Interviewer: The target is a STAS domain-containing protein from an unclassified Streptomyces: MTLPPLNIYRHDRGTRALITLAGDIGPATAPLVRDALERCLHDGIVTIDVDLTALGHCDGTGTDVFVDASQHATAAHASLRLHHPSPQTARLLAHTGSAPLLLGPPSAPVPPSLLHDLHTAAPPPSPQ

The starting minibinder is: SEKLRKYFAFLYNNKKVLGKLYPILKEVFSKGGRVSQEKKQELLDEIEKRVPKLSKSIIRNIIAALRIAFWDQSDDPIVQKIAKRLVEGANN

Computed backbone of the complex, before any changes:
Amino acid sequence: MTLPPLNIYRHDRGTRALITLAGDIGPATAPLVRDALERCLHDGIVTIDVDLTALGHCDGTGTDVFVDASQHATAAHASLRLHHPSPQTARLLAHTGSAPLLLGPPSAPVPPSLLHDLHTAAPPPSPQ
Amino acid sequence: SEKLRKYFAFLYNNKKVLGKLYPILKEVFSKGGRVSQEKKQELLDEIEKRVPKLSKSIIRNIIAALRIAFWDQSDDPIVQKIAKRLVEGANN
């Protein structure tokens, strides 16, 4: 049985990209997410934010994609952050070694230029 | 651009179920979310009418696309209401 289609939307602002996902991540759709995140790094994006609000199901192939992409981003002196995971997706991510890097604020040492970029990131969202 | 092609393909493929929401979404996406407060209110009103009739898959695509269109407008109270209603619909 195939999972529902996944749509991936991307918008750039300078060297920052916002990715939004709609649908499910499983074996048939995980490669699409991998390609989109790798394309960001190839394009010179140094700050990748992925909004998971519209993501439905996510399995281990999906979390593997995010873990791999986080490692590749770190190697490229970039950052990858996931926002608004469902409780199910958050539990899956918590079982990876990359959960603190993926879900929290940047806490790992970064090169000075990345710290500058983080301080100049998009305006904060409104207080909630 | 190629990034907008996915938005317009999604809209076109779902225009019957979207009804009056289709032309509103098309305008919002074409203008990169830079529409009047009156247009944002029109969007909210139509979302409130259509969301109970839309599949969760369609609602999720609307959320994902509008998150992009309204990227720098998270402080706008109408945009916040739009997002809240869509998330409620996707979760019910």

Designer: Every verdict on binding here is a prediction drawn from modelled structures, with nothing measured.

Interviewer: What's the predicted effect of the binder replacement K3->S on binding?

Designer: Positive. In the binder's first helix, K3 forms a salt bridge with target D12 but also lies against target R10, another positive charge. Serine gives up the bridge, touches target Y9 and hydrogen-bonds to the backbone of R10. Relief from charge repulsion probably helps outweigh the lost bridge. This mutant becomes the current lead.

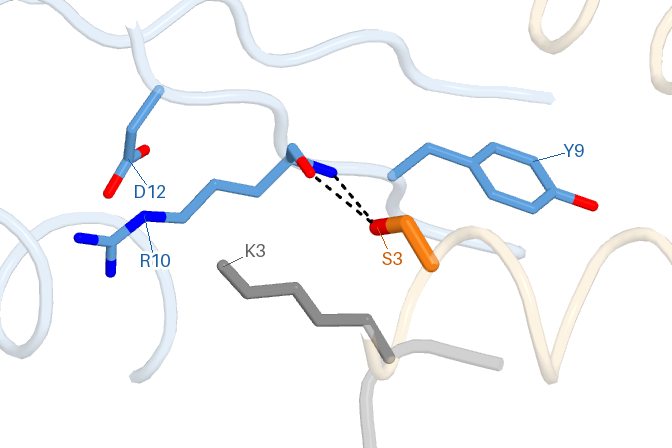
K3->S beside target Y9, R10 and D12, with the old side chain gray, the new one orange and target residues blue. Each close-up shows one of several predicted models, with close polar atoms joined by dashes; some don't hold up in repeat predictions, and the text doesn't count them.

Interviewer: With A65->Q, is the binder expected to become less sticky toward the target?

Designer: No, it's predicted to be stickier. A65, in the binder's fourth helix, has no lasting contact with the target, while the longer glutamine reaches target Y9, which may explain the gain. Nearby, binder I68 picks up target L18, and binder R67 lets go of target L18 and T20. Q65 joins S3 in the current lead.

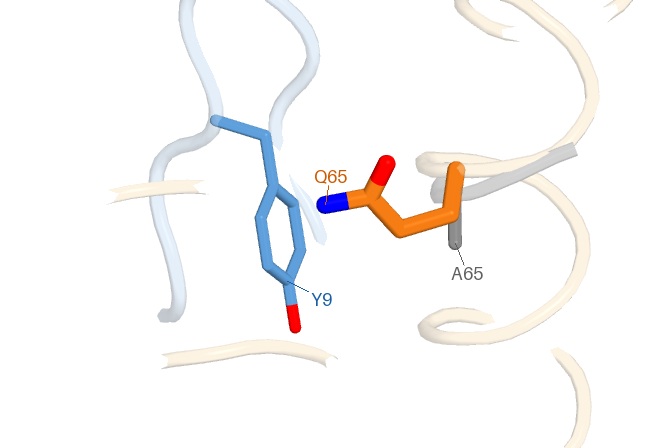
A65->Q shown with target Y9.

Interviewer: Is the W71->Y mutant predicted to bind worse than the current lead?

Designer: No, they're comparable. From a binder loop, W71 rests against target H11, R13 and L18. Tyrosine keeps H11 and R13 but loses L18, so a smaller aromatic ring seems able to do most of the job. The current lead keeps its tryptophan.

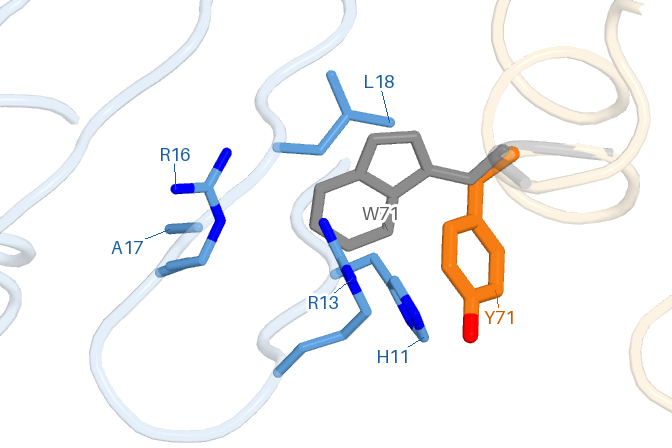
W71->Y with target H11, R13, R16, A17 and L18.

Interviewer: How's predicted binding affected by S3->W?

Designer: It isn't, really. Serine's hydrogen bond to the backbone of target R10 goes, and tryptophan instead leans on target H11 and hydrogen-bonds to it. Binder N13 also meets target M1. Two very different uncharged residues do about equally well, which suggests that shedding lysine's charge matters more than size here. S3 stays.

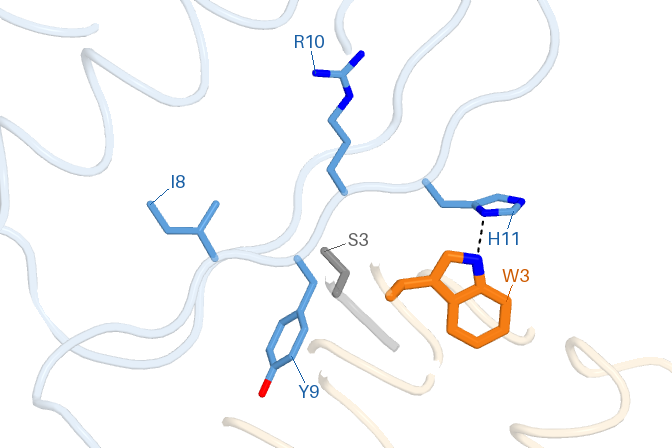
S3->W alongside target I8, Y9, R10 and H11.

Interviewer: What effect does R67->K have on modelled binding?

Designer: A neutral one. On the binder's fourth helix, R67 forms a salt bridge with target D51 and hydrogen-bonds to target T53 and H84. Lysine drops those hydrogen bonds but keeps the bridge and touches T53. Elsewhere, binder W71 gains target A17, while binder R60 loses its bond to the backbone of target L55. The positive charge facing D51 looks like the useful feature. R67 remains.

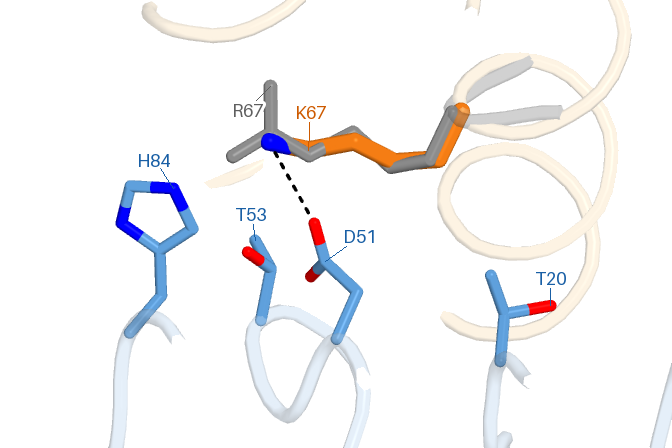
R67->K with target T20, D51, T53 and H84.

Interviewer: Does A64->Y make the binder less sticky in the predictions?

Designer: Yes, far less sticky. Binder A64 sits against target Y9, and its backbone hydrogen-bonds to target T20, so the fourth helix runs very close to the target's strands. The mutant has no reliable bound arrangement from which to read new contacts. Most likely a tyrosine ring cannot fit where alanine's methyl group does. The current lead keeps A64.

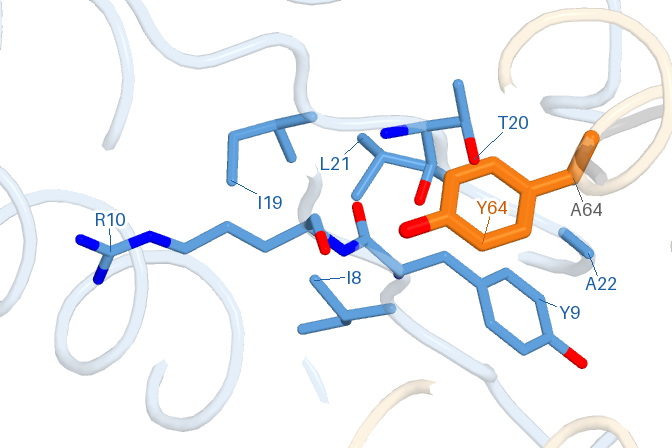
A64->Y laid onto the earlier design's pose, with target residues including Y9, T20 and A22.

Interviewer: Is I68->F expected to bind worse than the current lead?

Designer: Yes, much worse. One helical turn beyond A64, binder I68 nestles among target Y9, H11, L18 and T20. Phenylalanine holds only H11 and L18, and binder R60 moves its hydrogen bond from the backbone of target L55 to that of A54. Both side chains are hydrophobic, so shape is the likely issue: a flat ring may fit this patch less well than branched isoleucine. I68 stays.

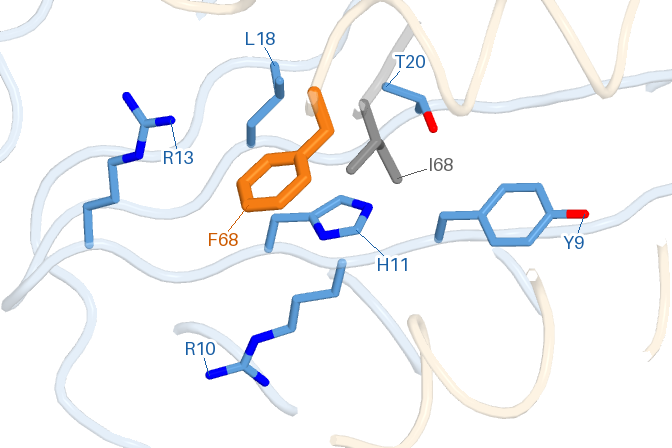
I68->F among target Y9, R10, H11, R13, L18 and T20.

Interviewer: How does computed binding respond to Y7->M?

Designer: Positively. Binder Y7, in the first helix, lies against target Y9, and methionine does the same. The only other difference is that binder R60 loses touch with target A22, so the contacts don't explain the gain. A flexible side chain might simply settle more comfortably against the ring. M7 enters the current lead alongside S3 and Q65.

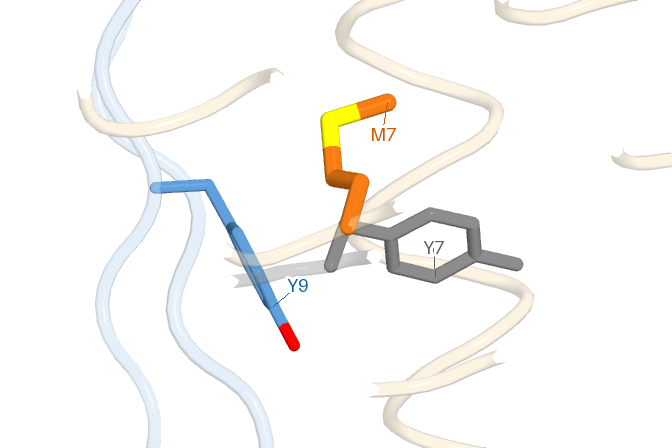
Y7->M beside target Y9, with the old binder laid onto the new pose.

Interviewer: What does I58->V do to predicted binding?

Designer: Little. Binder I58, in the fourth helix, only grazes target L3, and so does valine. Trimming one carbon from such a marginal contact appears to make no real difference. The current lead is unchanged.

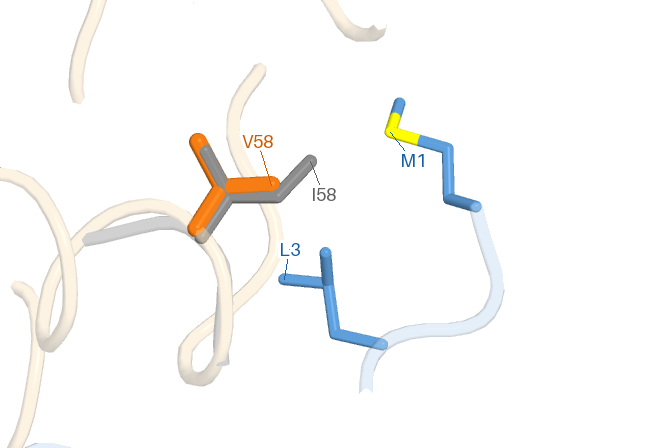
I58->V with target M1 and L3.

Interviewer: With W71->V, does the modelled binder become less sticky?

Designer: Yes, it's predicted to be less sticky. Of tryptophan's partners on the target, H11, R13 and L18, valine retains only L18. The binder also shifts on the target, and its I68 loses contact with L18. Since tyrosine holds H11 and R13 at no apparent cost, valine probably lacks the reach and flat face this spot favors. W71 stays.

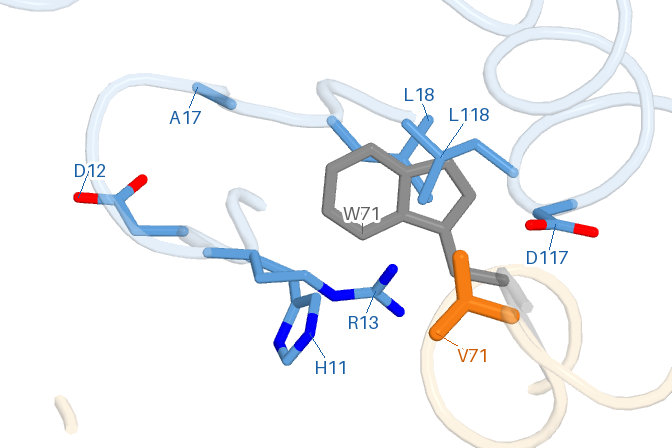
W71->V with target residues including H11, R13 and L18.

Interviewer: Does the D75->Q mutant fall behind the current lead in predicted binding?

Designer: No, the two are about level. Position 75 lies in a binder loop, and neither aspartate nor glutamine makes a persistent contact with the target. Removing the negative charge presumably matters little because it has no partner there. The replacement isn't carried forward.

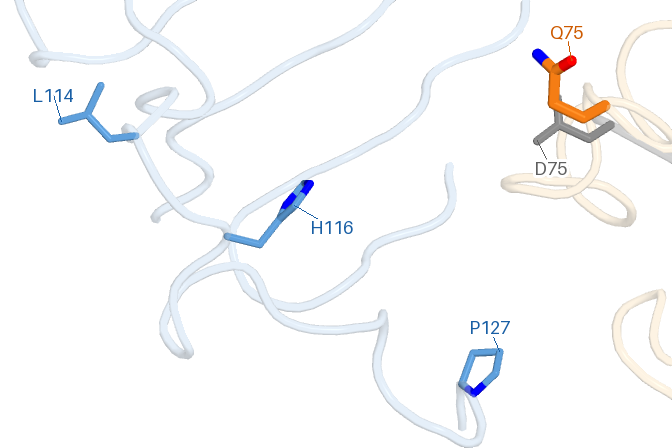
D75->Q shown with target L114, H116 and P127.

Interviewer: How's binding affected by R60->H?

Designer: Negatively, by prediction. In the binder's fourth helix, R60 lies along target A54 and hydrogen-bonds to the backbone of L55, both in a target loop. Histidine still touches A54 but bonds to that residue's backbone instead. Binder R67 gains target T20 and L118, and binder W71 gains target A122, without making up the difference. Arginine's length and positive charge may suit this loop better, and R60 remains.

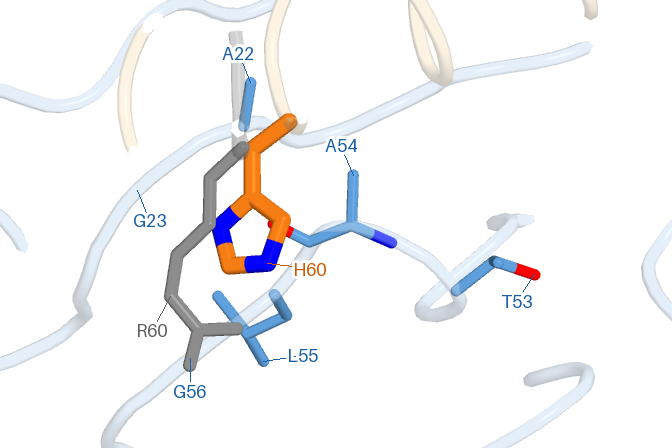
R60->H with target A22, G23, T53, A54, L55 and G56.

Interviewer: What's the expected effect of R34->Y on binding?

Designer: Neutral. This binder loop position has no regular contact with the target as either arginine or tyrosine. That is probably why even trading a charge for an aromatic ring goes unnoticed. The current lead keeps R34.

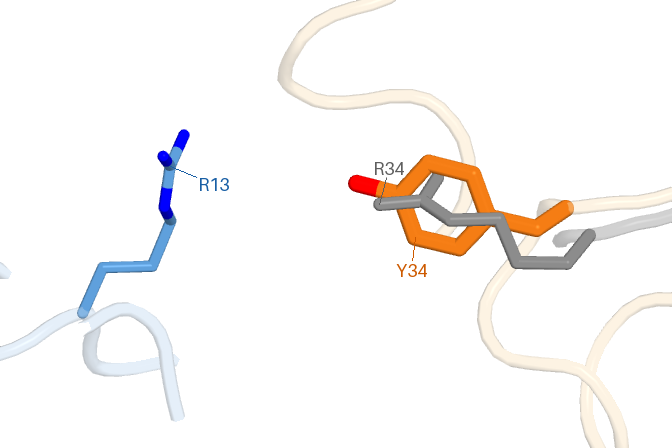
R34->Y shown with target R13.

Interviewer: Is the binder any less sticky with N14->Q?

Designer: No, it's modelled as about equally sticky. N14, in the binder's first helix, brushes target L3. Glutamine carries the same amide one carbon farther out and brushes target M1 as well, but these contacts seem too glancing to matter. N14 stays.

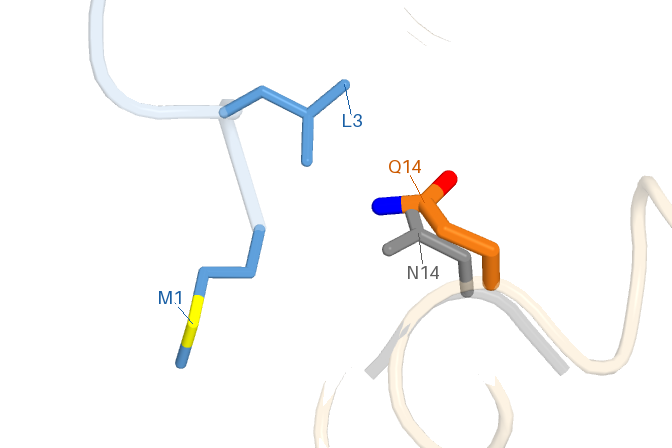
N14->Q beside target M1 and L3.

Interviewer: Is W71->H worse at binding than the current lead?

Designer: No, the predictions are comparable. Tryptophan spans target H11, R13 and L18, whereas histidine concentrates on H11, resting against it and adding a hydrogen bond. Binder D72 also loses its salt bridge to target R13. Tryptophan, tyrosine and histidine all reach H11 and valine doesn't, which points to a ring against H11 as the feature that counts. W71 is retained.

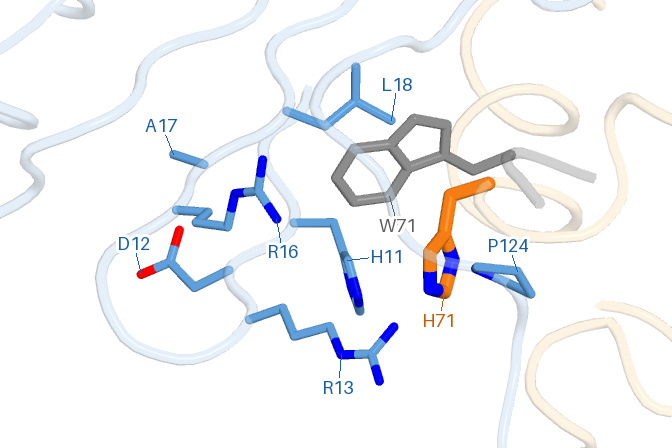
W71->H with target residues including H11, R13 and L18.

Interviewer: How does A64->L affect predicted binding?

Designer: Very negatively. Alanine tucks against target Y9 with its backbone bonded to target T20, but with leucine no dependable placement of the binder emerges. Both an aromatic and an aliphatic replacement fare badly here, so bulk is the likely cause. A64 stays.

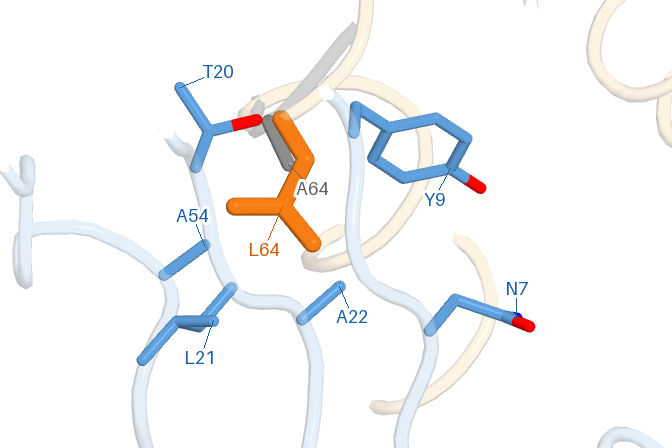
A64->L laid onto the earlier design's pose, with target N7, Y9, T20, L21, A22 and A54.

Interviewer: Which design comes out best overall?

Designer: The one carrying K3->S/Y7->M/A65->Q, which is predicted to bind far better than the start and has a confidently modelled interface: SESLRKMFAFLYNNKKVLGKLYPILKEVFSKGGRVSQEKKQELLDEIEKRVPKLSKSIIRNIIAQLRIAFWDQSDDPIVQKIAKRLVEGANN

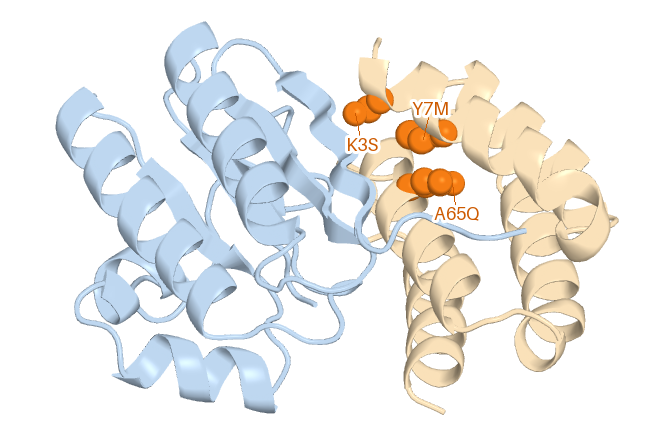
The whole final complex, with the target pale blue, the binder pale orange and the side chains from K3->S/Y7->M/A65->Q as orange spheres.

Interviewer: What does this target want from a binder?

Designer: The predictions favor a close fit against its strands, centered on target Y9. Binder S3, M7, A64, Q65 and I68 all touch that residue, and binder N61 and Q65 hydrogen-bond to it. They favor tiny alanine at binder position 64, branched isoleucine at 68, methionine over tyrosine at 7, glutamine's reach at 65, and an uncharged residue at 3, beside target R10.

Around that core, they favor arginine at binder position 60 for the target loop at A54 and L55, a positive charge at 67 for target D51, and an aromatic ring at 71 for target H11. Binder K6, F10 and N61 also make contacts, though no mutant tests them. The replacements at peripheral positions 14, 34, 58 and 75 change little. What the predictions disfavor is lysine at 3, histidine at 60, valine at 71 and, above all, bulk at 64 or phenylalanine at 68.